# Tuning a nanobody against a Xanthomonas esterase

The target is a GDSL-type esterase/lipase family protein from Xanthomonas, possibly a single domain of it. The binder is a 125-residue nanobody, numbered sequentially along its chain.

Target sequence: NAGISGGRVLRDRMGQNALARLDRDVLAQPGVRTLILLMGINDISWYGTPFAPDDAPVPAEDLIAGYRQVLQRAQAHGLRVIGATLTPFEGALPDSPIPGYYSPQKEAVRQQVNAWLRAGNGFDAILDFDALLRDPAHPTRMRADMDSGDHLHPGDAGYAAMAEAAAQLLGATAAASTSAATDAVDTDAAAR

Starting nanobody: QVQLQESGGGTVQPGGSLKLSCSAAPESNFRPIADGWFRQAPGQEREFVAGIPAGFGPTYYADSVKGRFTISRDNAMNAVYLQMNSVKAEDTAVYYCAALYRKRSRGKVRAFLYWGQGTQVTVSS

Predicted structure:
């Protein structure tokens, strides 16, 4: 849905994809007042796999720069912008023929981005989906009861918890934003 | 099971354009993870050309095709495309689509990589 973008921060080499989607799917839509920015895992996870073998590692500062561009443009158009921490993905795609999807180096980037998000950094609010979905005993892994089984996508309970957290946050702001939060969760479910 | 079928191959002059398509027919319980195009010239190993995650995210390209090729996906049609512009002689190859899917089953989720049969692209003057 146009009110919430499920998922990605553009890199220099990809150019204007996130900004173009922001413009087309959010800023051009009447009635949108809140954006939940749930992006970044694909920017971290695919480089160095067989589906992106020539792409260089993405450092946290590149992701952060992309977040700032989206944040600045959305806020300049009067939107409230809510950041969301990146959820755990150790063990992602078990038995997958795709090596390299997760690594300690990629985890370090996720942690750096999440620390930056938790610090606020100009967002109107932060949804800490990492804390919500992670296994407290193994915080680089998703809780089994929140996991779809692929260690990457939340299952039904995980998406419900995310939607509830978003609804609670948006209940403290504006009613028009409830549809946007639901759409972000639905977008992630469709990708799974 | 997922069946993939490429189309759109053929002969094209250097500097020209060609668009390849890959239609996917997934069985129930399969969900897409990522799609890609790979190619194999005679006597060479299959090499990556372009990749696209099924959800939102950047597209990826081999260095040899960056700026010239564009991968895209139509989720409603279960189709993946490769727009080839400014083609060169070294782009001559059999092009294969590949699709990574996950299957939800009782108690397990597994990922499977599927390949199409290939479509020939020949760049010749």
């Amino acid at each position: 849905n146009a009110g919430i973008s499920g998922g990605r921060v553009l890199r220099d080499r990809m150019g204007q994809n996130a900004l173009a989607r922001l413009d087309r799917d959010v800023l051009a839509q009447p009635g949108v007042r809140t954006l939940i920015l749930l992006m970044g895992i694909n920017d971290i996870s695919w480089y160095g796999t067989p589906f992106a073998p020539d792409d260089a590692p993405v450092p946290a500062e590149d992701l952060i720069a992309g977040y700032r561009q989206v944040l600045q443009r959305a806020q300049a158009h009067g939107l409230r912008v809510i950041g969301a921490t990146l959820t755990p993905f150790e063990g992602a795609l078990p038995d997958s023929p795709i090596p390299g999807y997760y690594s300690p180096q990629k985890e370090a980037v996720r942690q750096q981005v999440n620390a930056w998000l938790r610090a606020g950094n100009g967002f109107d609010a932060i949804l800490d989906f990492d804390a919500l979905l992670r296994d407290p005993a193994h915080p680089t892994r998703m809780r089994a009861d929140m996991d779809s089984g692929d260690h990457l996508h939340p299952g039904d309970a995980g998406y419900a918890a995310m939607a509830e957290a978003a609804a609670q946050l948006l209940g403290a702001t504006a009613a028009a934003s409830t549809s946007a939060a639901t759409d972000a969760v639905d977008t992630d479910a469709a990708a799974r | 099971q997922v069946q993939l079928q490429e189309s759109g191959g053929g002969t094209v002059q250097p500097g020209g354009s060609l668009k390849l398509s890959c239609s996917a027919a997934p069985e129930s319980n399969f969900r897409p993870i990522a799609d890609g195009w790979f190619r194999q010239a005679p006597g060479q190993e299959r090499e990556f050309v372009a990749g696209i995650p099924a959800g939102f995210g950047p597209t990826y390209y081999a260095d040899s095709v960056k700026g010239r090729f564009t991968i895209s996906r139509d989720n409603a049609m279960n189709a993946v495309y490769l727009q080839m512009n400014s083609v060169k002689a070294e782009d001559t190859a059999v092009y294969y689509c590949a699709a990574l899917y996950r299957k939800r089953s009782r108690g397990k989720v597994r990922a499977f990589l599927y390949w199409g049969q290939g479509t020939q692209v020949t760049v010749s003057s």

Every structure and every effect on binding here is a computational prediction, not a measurement.

The starting design rests mainly against target loops. Nanobody I33 and A34 (CDR1), P53 and Y60 (CDR2), and F38 and F48 (framework) gather around a nonpolar patch formed by target W46, F51 and A52. CDR3 reaches the target loops carrying S96 and D150. Each candidate is compared with the baseline, the best design so far. Changes always refer to nanobody residues.

## 1. T59S, L100I, V109T

Predicted effect on affinity of T59S, L100I and V109T: essentially none. Position 59 in CDR2 makes no lasting contact as either residue. In CDR3, I100 keeps target I98 but trades P97 for F51, while the new hydroxyl at 109 hydrogen-bonds to the backbone of target S148. Nanobody Y60 loses its bond to the backbone of target N42, so gains and losses may cancel. The baseline stays.

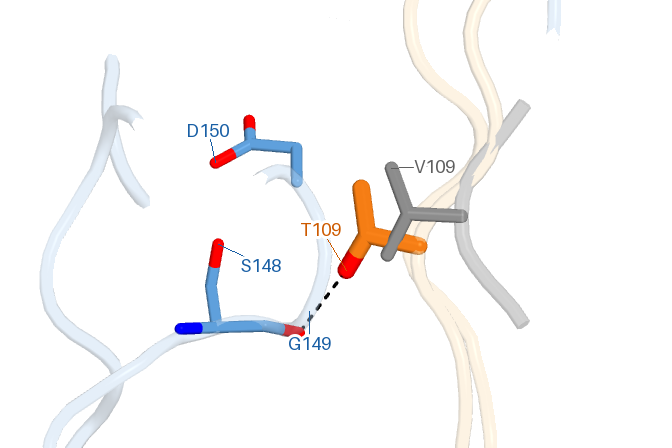
V109T beside target S148, G149 and D150, with the old side chain gray, the new one orange and target residues blue. Only one of the repeated predictions is pictured each time, with dashes for its possible hydrogen bonds; a bond that most other predictions lack is treated as absent in the text.

## 2. P32V

The binder with P32V is predicted to be comparable to the baseline. This CDR1 position only grazes the target's tail, at R192 before and A189 after. Nanobody F56 and Y60 lose their hydrogen bonds to target N42 at no evident cost. The change is dropped.

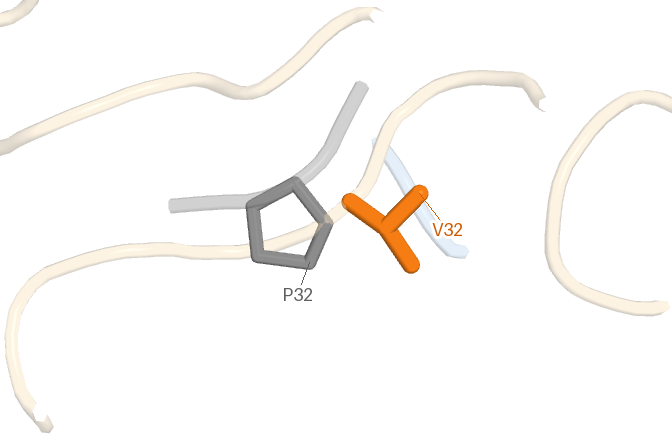
P32V, with no target residue near enough to draw.

## 3. P53V

Here is how the P53V variant fares: it is predicted to bind better, and becomes the baseline. The CDR2 proline touches target N42 and W46, whereas valine touches only W46. Nanobody I33 also loses target L93, and F56 its bond to N42. These contacts do not explain the gain, though replacing proline may let the loop settle more comfortably.

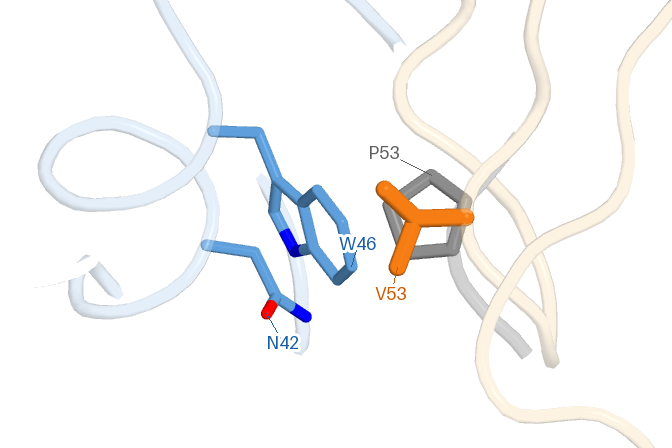
P53V with target N42 and W46.

## 4. R110Q

Expected effect on affinity of R110Q: little or none. The CDR3 arginine forms a salt bridge with target D95, and glutamine keeps the contact without the charge. The bridge seems to add little, as is common where water competes for charged groups. R110 stays.

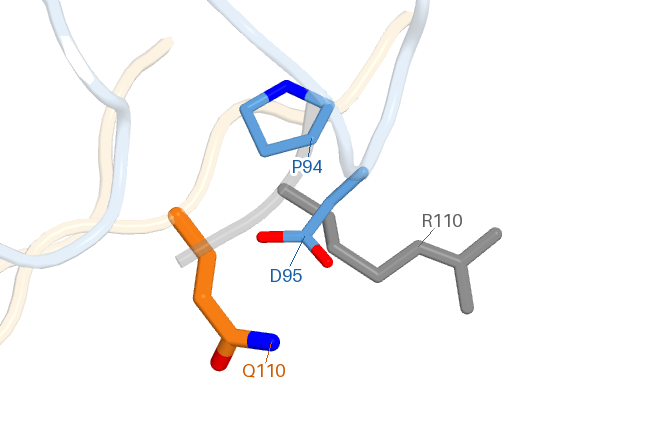
R110Q with target P94 and D95.

## 5. Y60V

With Y60V, the binder is predicted to be far weaker than the baseline. The CDR2 tyrosine lies against target W46, A52 and D55, and with valine the nanobody has no reliable placement. A short, branched side chain probably cannot cover the surface the ring spans. Y60 stays.

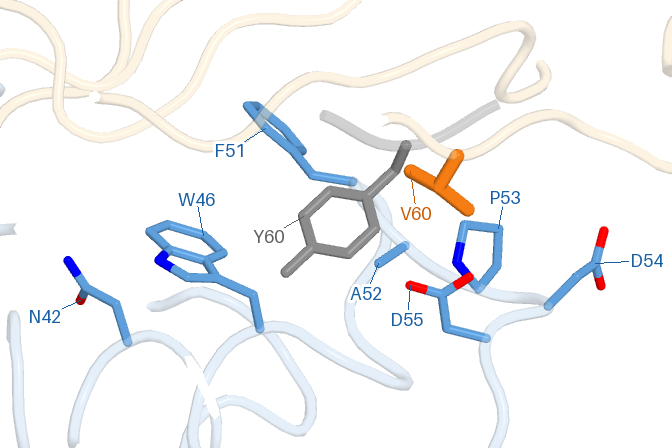
Y60V with target N42, W46 and F51 through D55.

## 6. A111S

The A111S variant is predicted to bind better, and is carried forward. The CDR3 alanine only brushes target P94, D95 and S96. Serine hydrogen-bonds with target S96 through both its backbone and its hydroxyl.

The pose also shifts. Nanobody R104 bonds to the backbone of target P154, and V109 pairs backbone to backbone with target S148. Meanwhile R102 loses its salt bridge to target D150, and L113 leaves target F51 and P97. The gain may reflect this reseating of CDR3 as much as the hydroxyl itself.

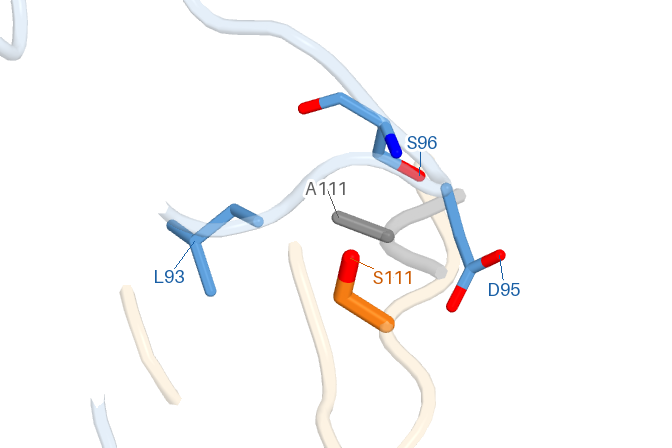
A111S with target L93, D95 and S96.

## 7. I33F, A34V, R102L

Predicted effect on affinity of I33F, A34V and R102L: beneficial, giving a new baseline. In CDR1, F33 covers target W46 and L93, as isoleucine does in this pose, and also reaches L152. V34 offers more nonpolar bulk to the same target W46 and F51. In CDR3, position 102 gives up a salt bridge, by now with target D188, and leucine lightly touches target L93 and H153.

Nanobody F56 gains contact with target R21, L100 with S96, and S111 a backbone bond to D95. Fuller hydrophobic packing is a plausible cause, but this candidate cannot apportion the credit.

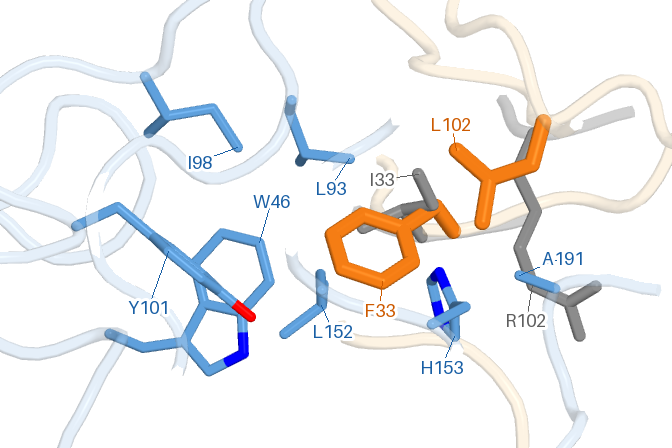
I33F and R102L among target residues including W46, L93, L152 and H153.

## 8. F33P, G36I, G107R

The binder with F33P, G36I and G107R is predicted to be much weaker, with no dependable pose. Proline removes the ring that meets target W46, L93 and L152. The glycines, 36 in CDR1 near target F51 and 107 in CDR3 near target S148, G155 and D156, may have no room for large side chains. Any of these could be responsible, and none is kept.

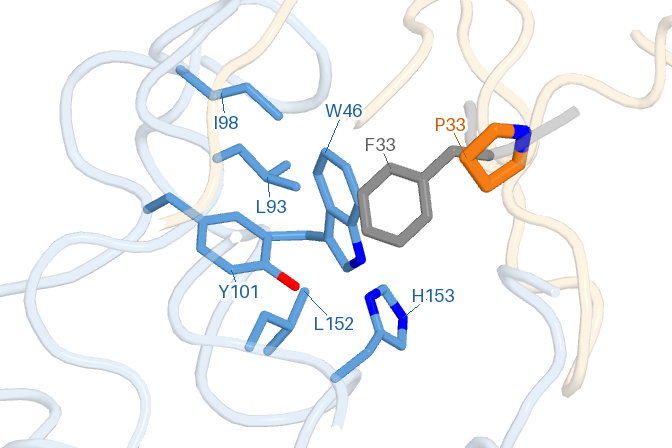
F33P laid onto the earlier design's pose, with target residues including W46, L93 and L152.

## 9. R31Y, V34W, S111R

As for the R31Y, V34W and S111R variant, it is predicted to bind far worse and cannot be placed with confidence. In the baseline, R31 touches target R192, V34 sits against W46 and F51, and S111 bonds to D95 and S96. Tryptophan and arginine could overcrowd sites that suit small residues, although no single change is isolated. The baseline stands.

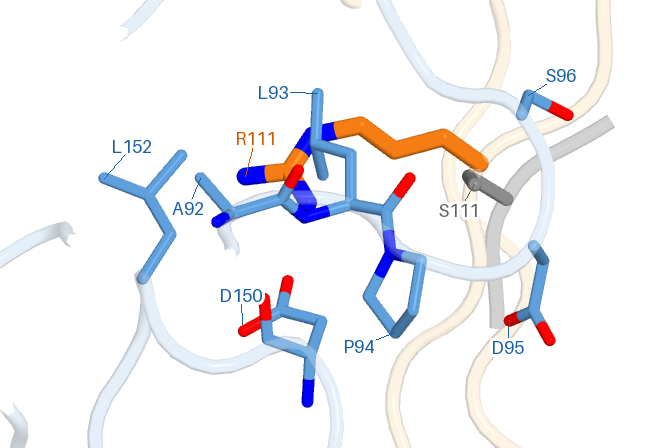
S111R laid onto the earlier design's pose, with target residues including D95 and S96.

## 10. Y60F

Expected effect on affinity of Y60F: about neutral. Phenylalanine keeps target W46, A52 and D55 and adds F51. Set beside Y60V, this suggests that the aromatic ring matters and the hydroxyl is dispensable. Tyrosine is retained.

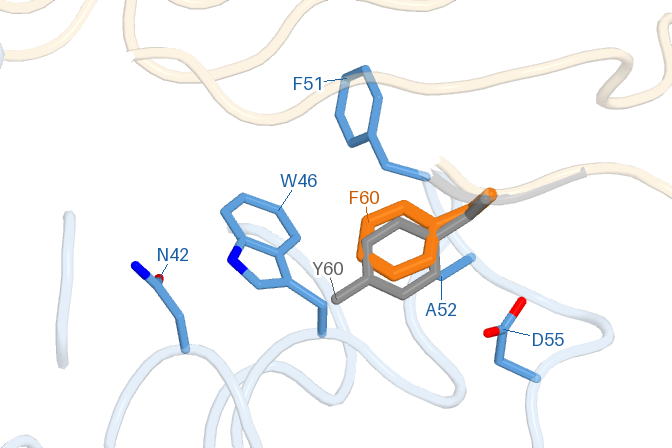
Y60F with target N42, W46, F51, A52 and D55.

## 11. L102P

With L102P, the binder is predicted to be weaker than the baseline. Proline contacts target A190 in place of L93 and H153. Nanobody F33 loses target W46, L100 loses S96, and R104 its bond to P154. New contacts from F33 to target H153, V53 to N42 and A98 to F51 apparently fail to compensate. Proline may distort CDR3, and L102 stays.

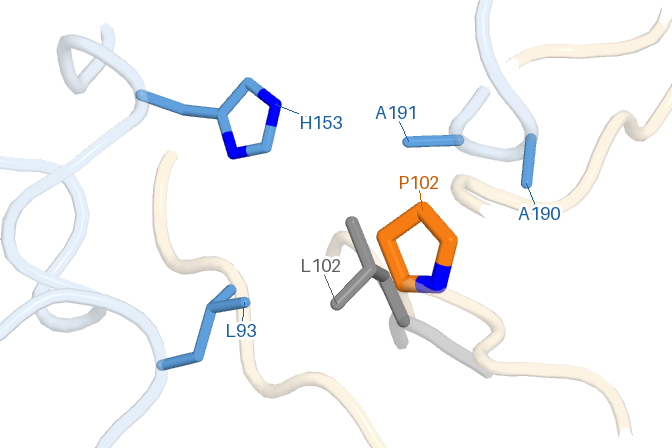
L102P with target L93, H153, A190 and A191.

## 12. L102R

The L102R variant is predicted to bind worse, and is dropped. The restored arginine hydrogen-bonds to target H153 and lies against R192, a like charge. Nanobody L113 regains target F51, but P58 loses R13, L100 loses S96, and S111 its bond to D95.

This reversal isolates one change from candidate 7 and supports leucine in this setting. Both replacements cost the contact between nanobody L100 and target S96, so leucine may help by keeping CDR3 seated.

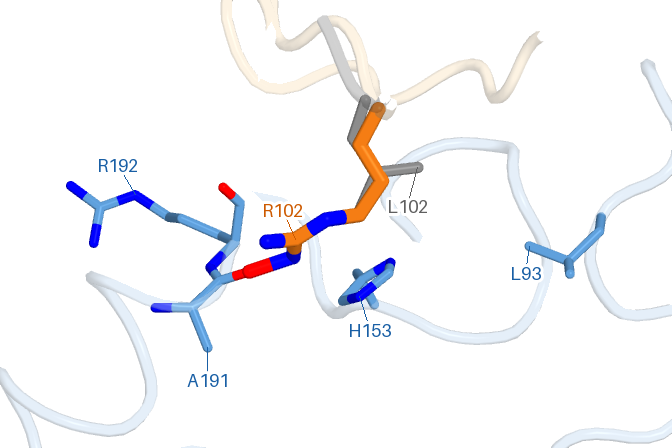
L102R with target L93, H153, A191 and R192.

## 13. F56I

Predicted effect on affinity of F56I: little change. Either CDR2 side chain rests against target R21, so an aromatic ring seems unnecessary here. Nanobody R104 loses its bond to target P154 without an apparent penalty. F56 stays.

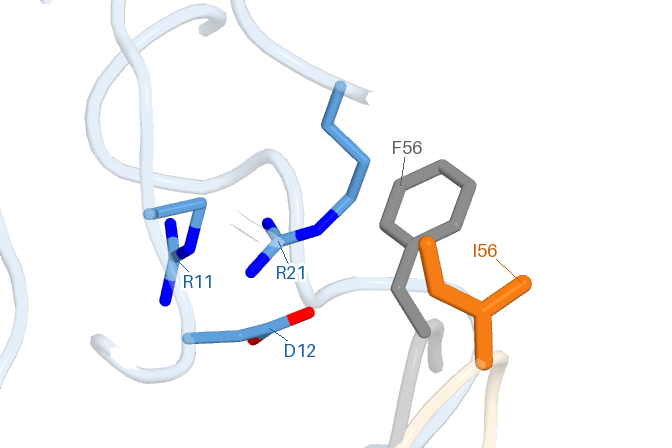
F56I with target R11, D12 and R21.

## 14. Y60D, R104V, F112W

The binder with Y60D, R104V and F112W is predicted to be far weaker, and finds no convincing pose. Aspartate removes the ring at 60 and would put negative charge near target D55. In CDR3, valine cannot make arginine's bond to target P154, and tryptophan enlarges a residue that only skims target S96. Y60V makes position 60 the leading suspect, though not a proven one. All are dropped.

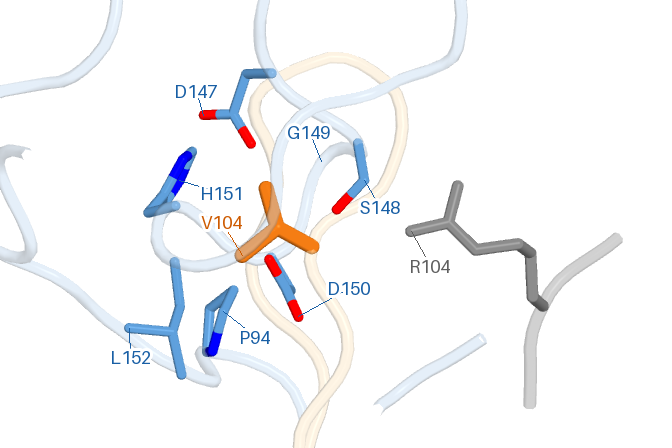
R104V laid onto the earlier design's pose, with target P94 and D147 through L152.

## 15. R106K

The R106K variant is predicted to bind about the same. Both positively charged residues make only glancing contact with target D156, so this CDR3 position appears peripheral. The baseline is unchanged.

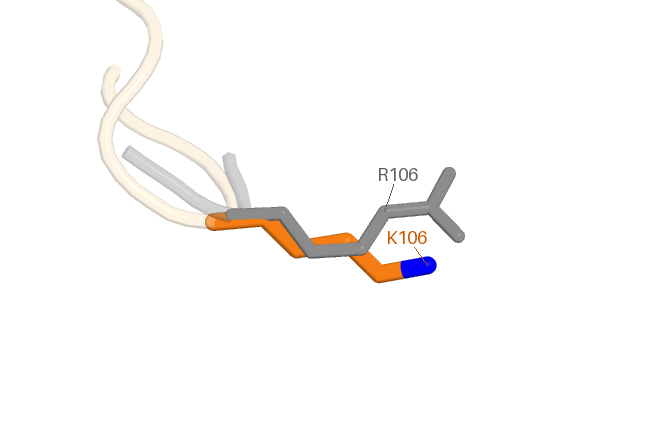
R106K, with no target residue close enough to show.

## 16. R31Q, V53L, P58D

Expected effect on affinity of R31Q, V53L and P58D: no clear difference. Q31 in CDR1 lets go of target R192. In CDR2, L53 keeps target W46 and adds N42, while D58 touches target R13 as proline does, without forming a salt bridge. Nanobody L102 moves closer to target H153, and R104 loses its bond to P154. None of these changes is carried forward.

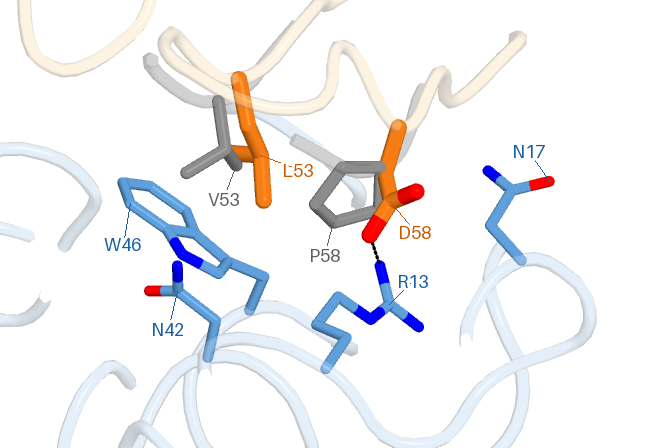
V53L and P58D with target R13, N17, N42 and W46.

## The resulting design

The best design is candidate 7, which carries I33F, A34V, P53V, R102L and A111S. It is predicted to bind far better than the start, with a confidently modelled interface.

Final nanobody: QVQLQESGGGTVQPGGSLKLSCSAAPESNFRPFVDGWFRQAPGQEREFVAGIVAGFGPTYYADSVKGRFTISRDNAMNAVYLQMNSVKAEDTAVYYCAALYLKRSRGKVRSFLYWGQGTQVTVSS

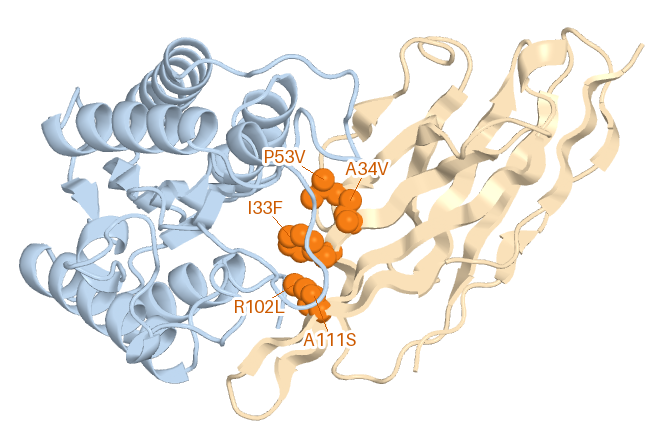
The final complex, with the target pale blue, the binder pale orange and side chains that differ from the start as orange spheres.

## What this target wants

The predictions favor nonpolar cover around target W46 and F51. Nanobody position 60 needs an aromatic ring, either tyrosine or phenylalanine, and valine beats proline at 53. F33 and V34, introduced together, fill out this patch alongside framework F38 and F48.

In CDR3, the predictions favor serine at 111, bonding to the target's D95–S96 loop, and leucine at 102 over arginine or proline. Nanobody V109 adds a backbone bond to target S148. Positions 32, 56, 106 and 110 tolerate the substitutions tried, and the salt bridges examined seem to offer little.

Avoid removing the ring at 60. Be cautious with proline at 33 and bulky residues at 34, 36, 107 and 111, though these were predicted to fail only in combinations.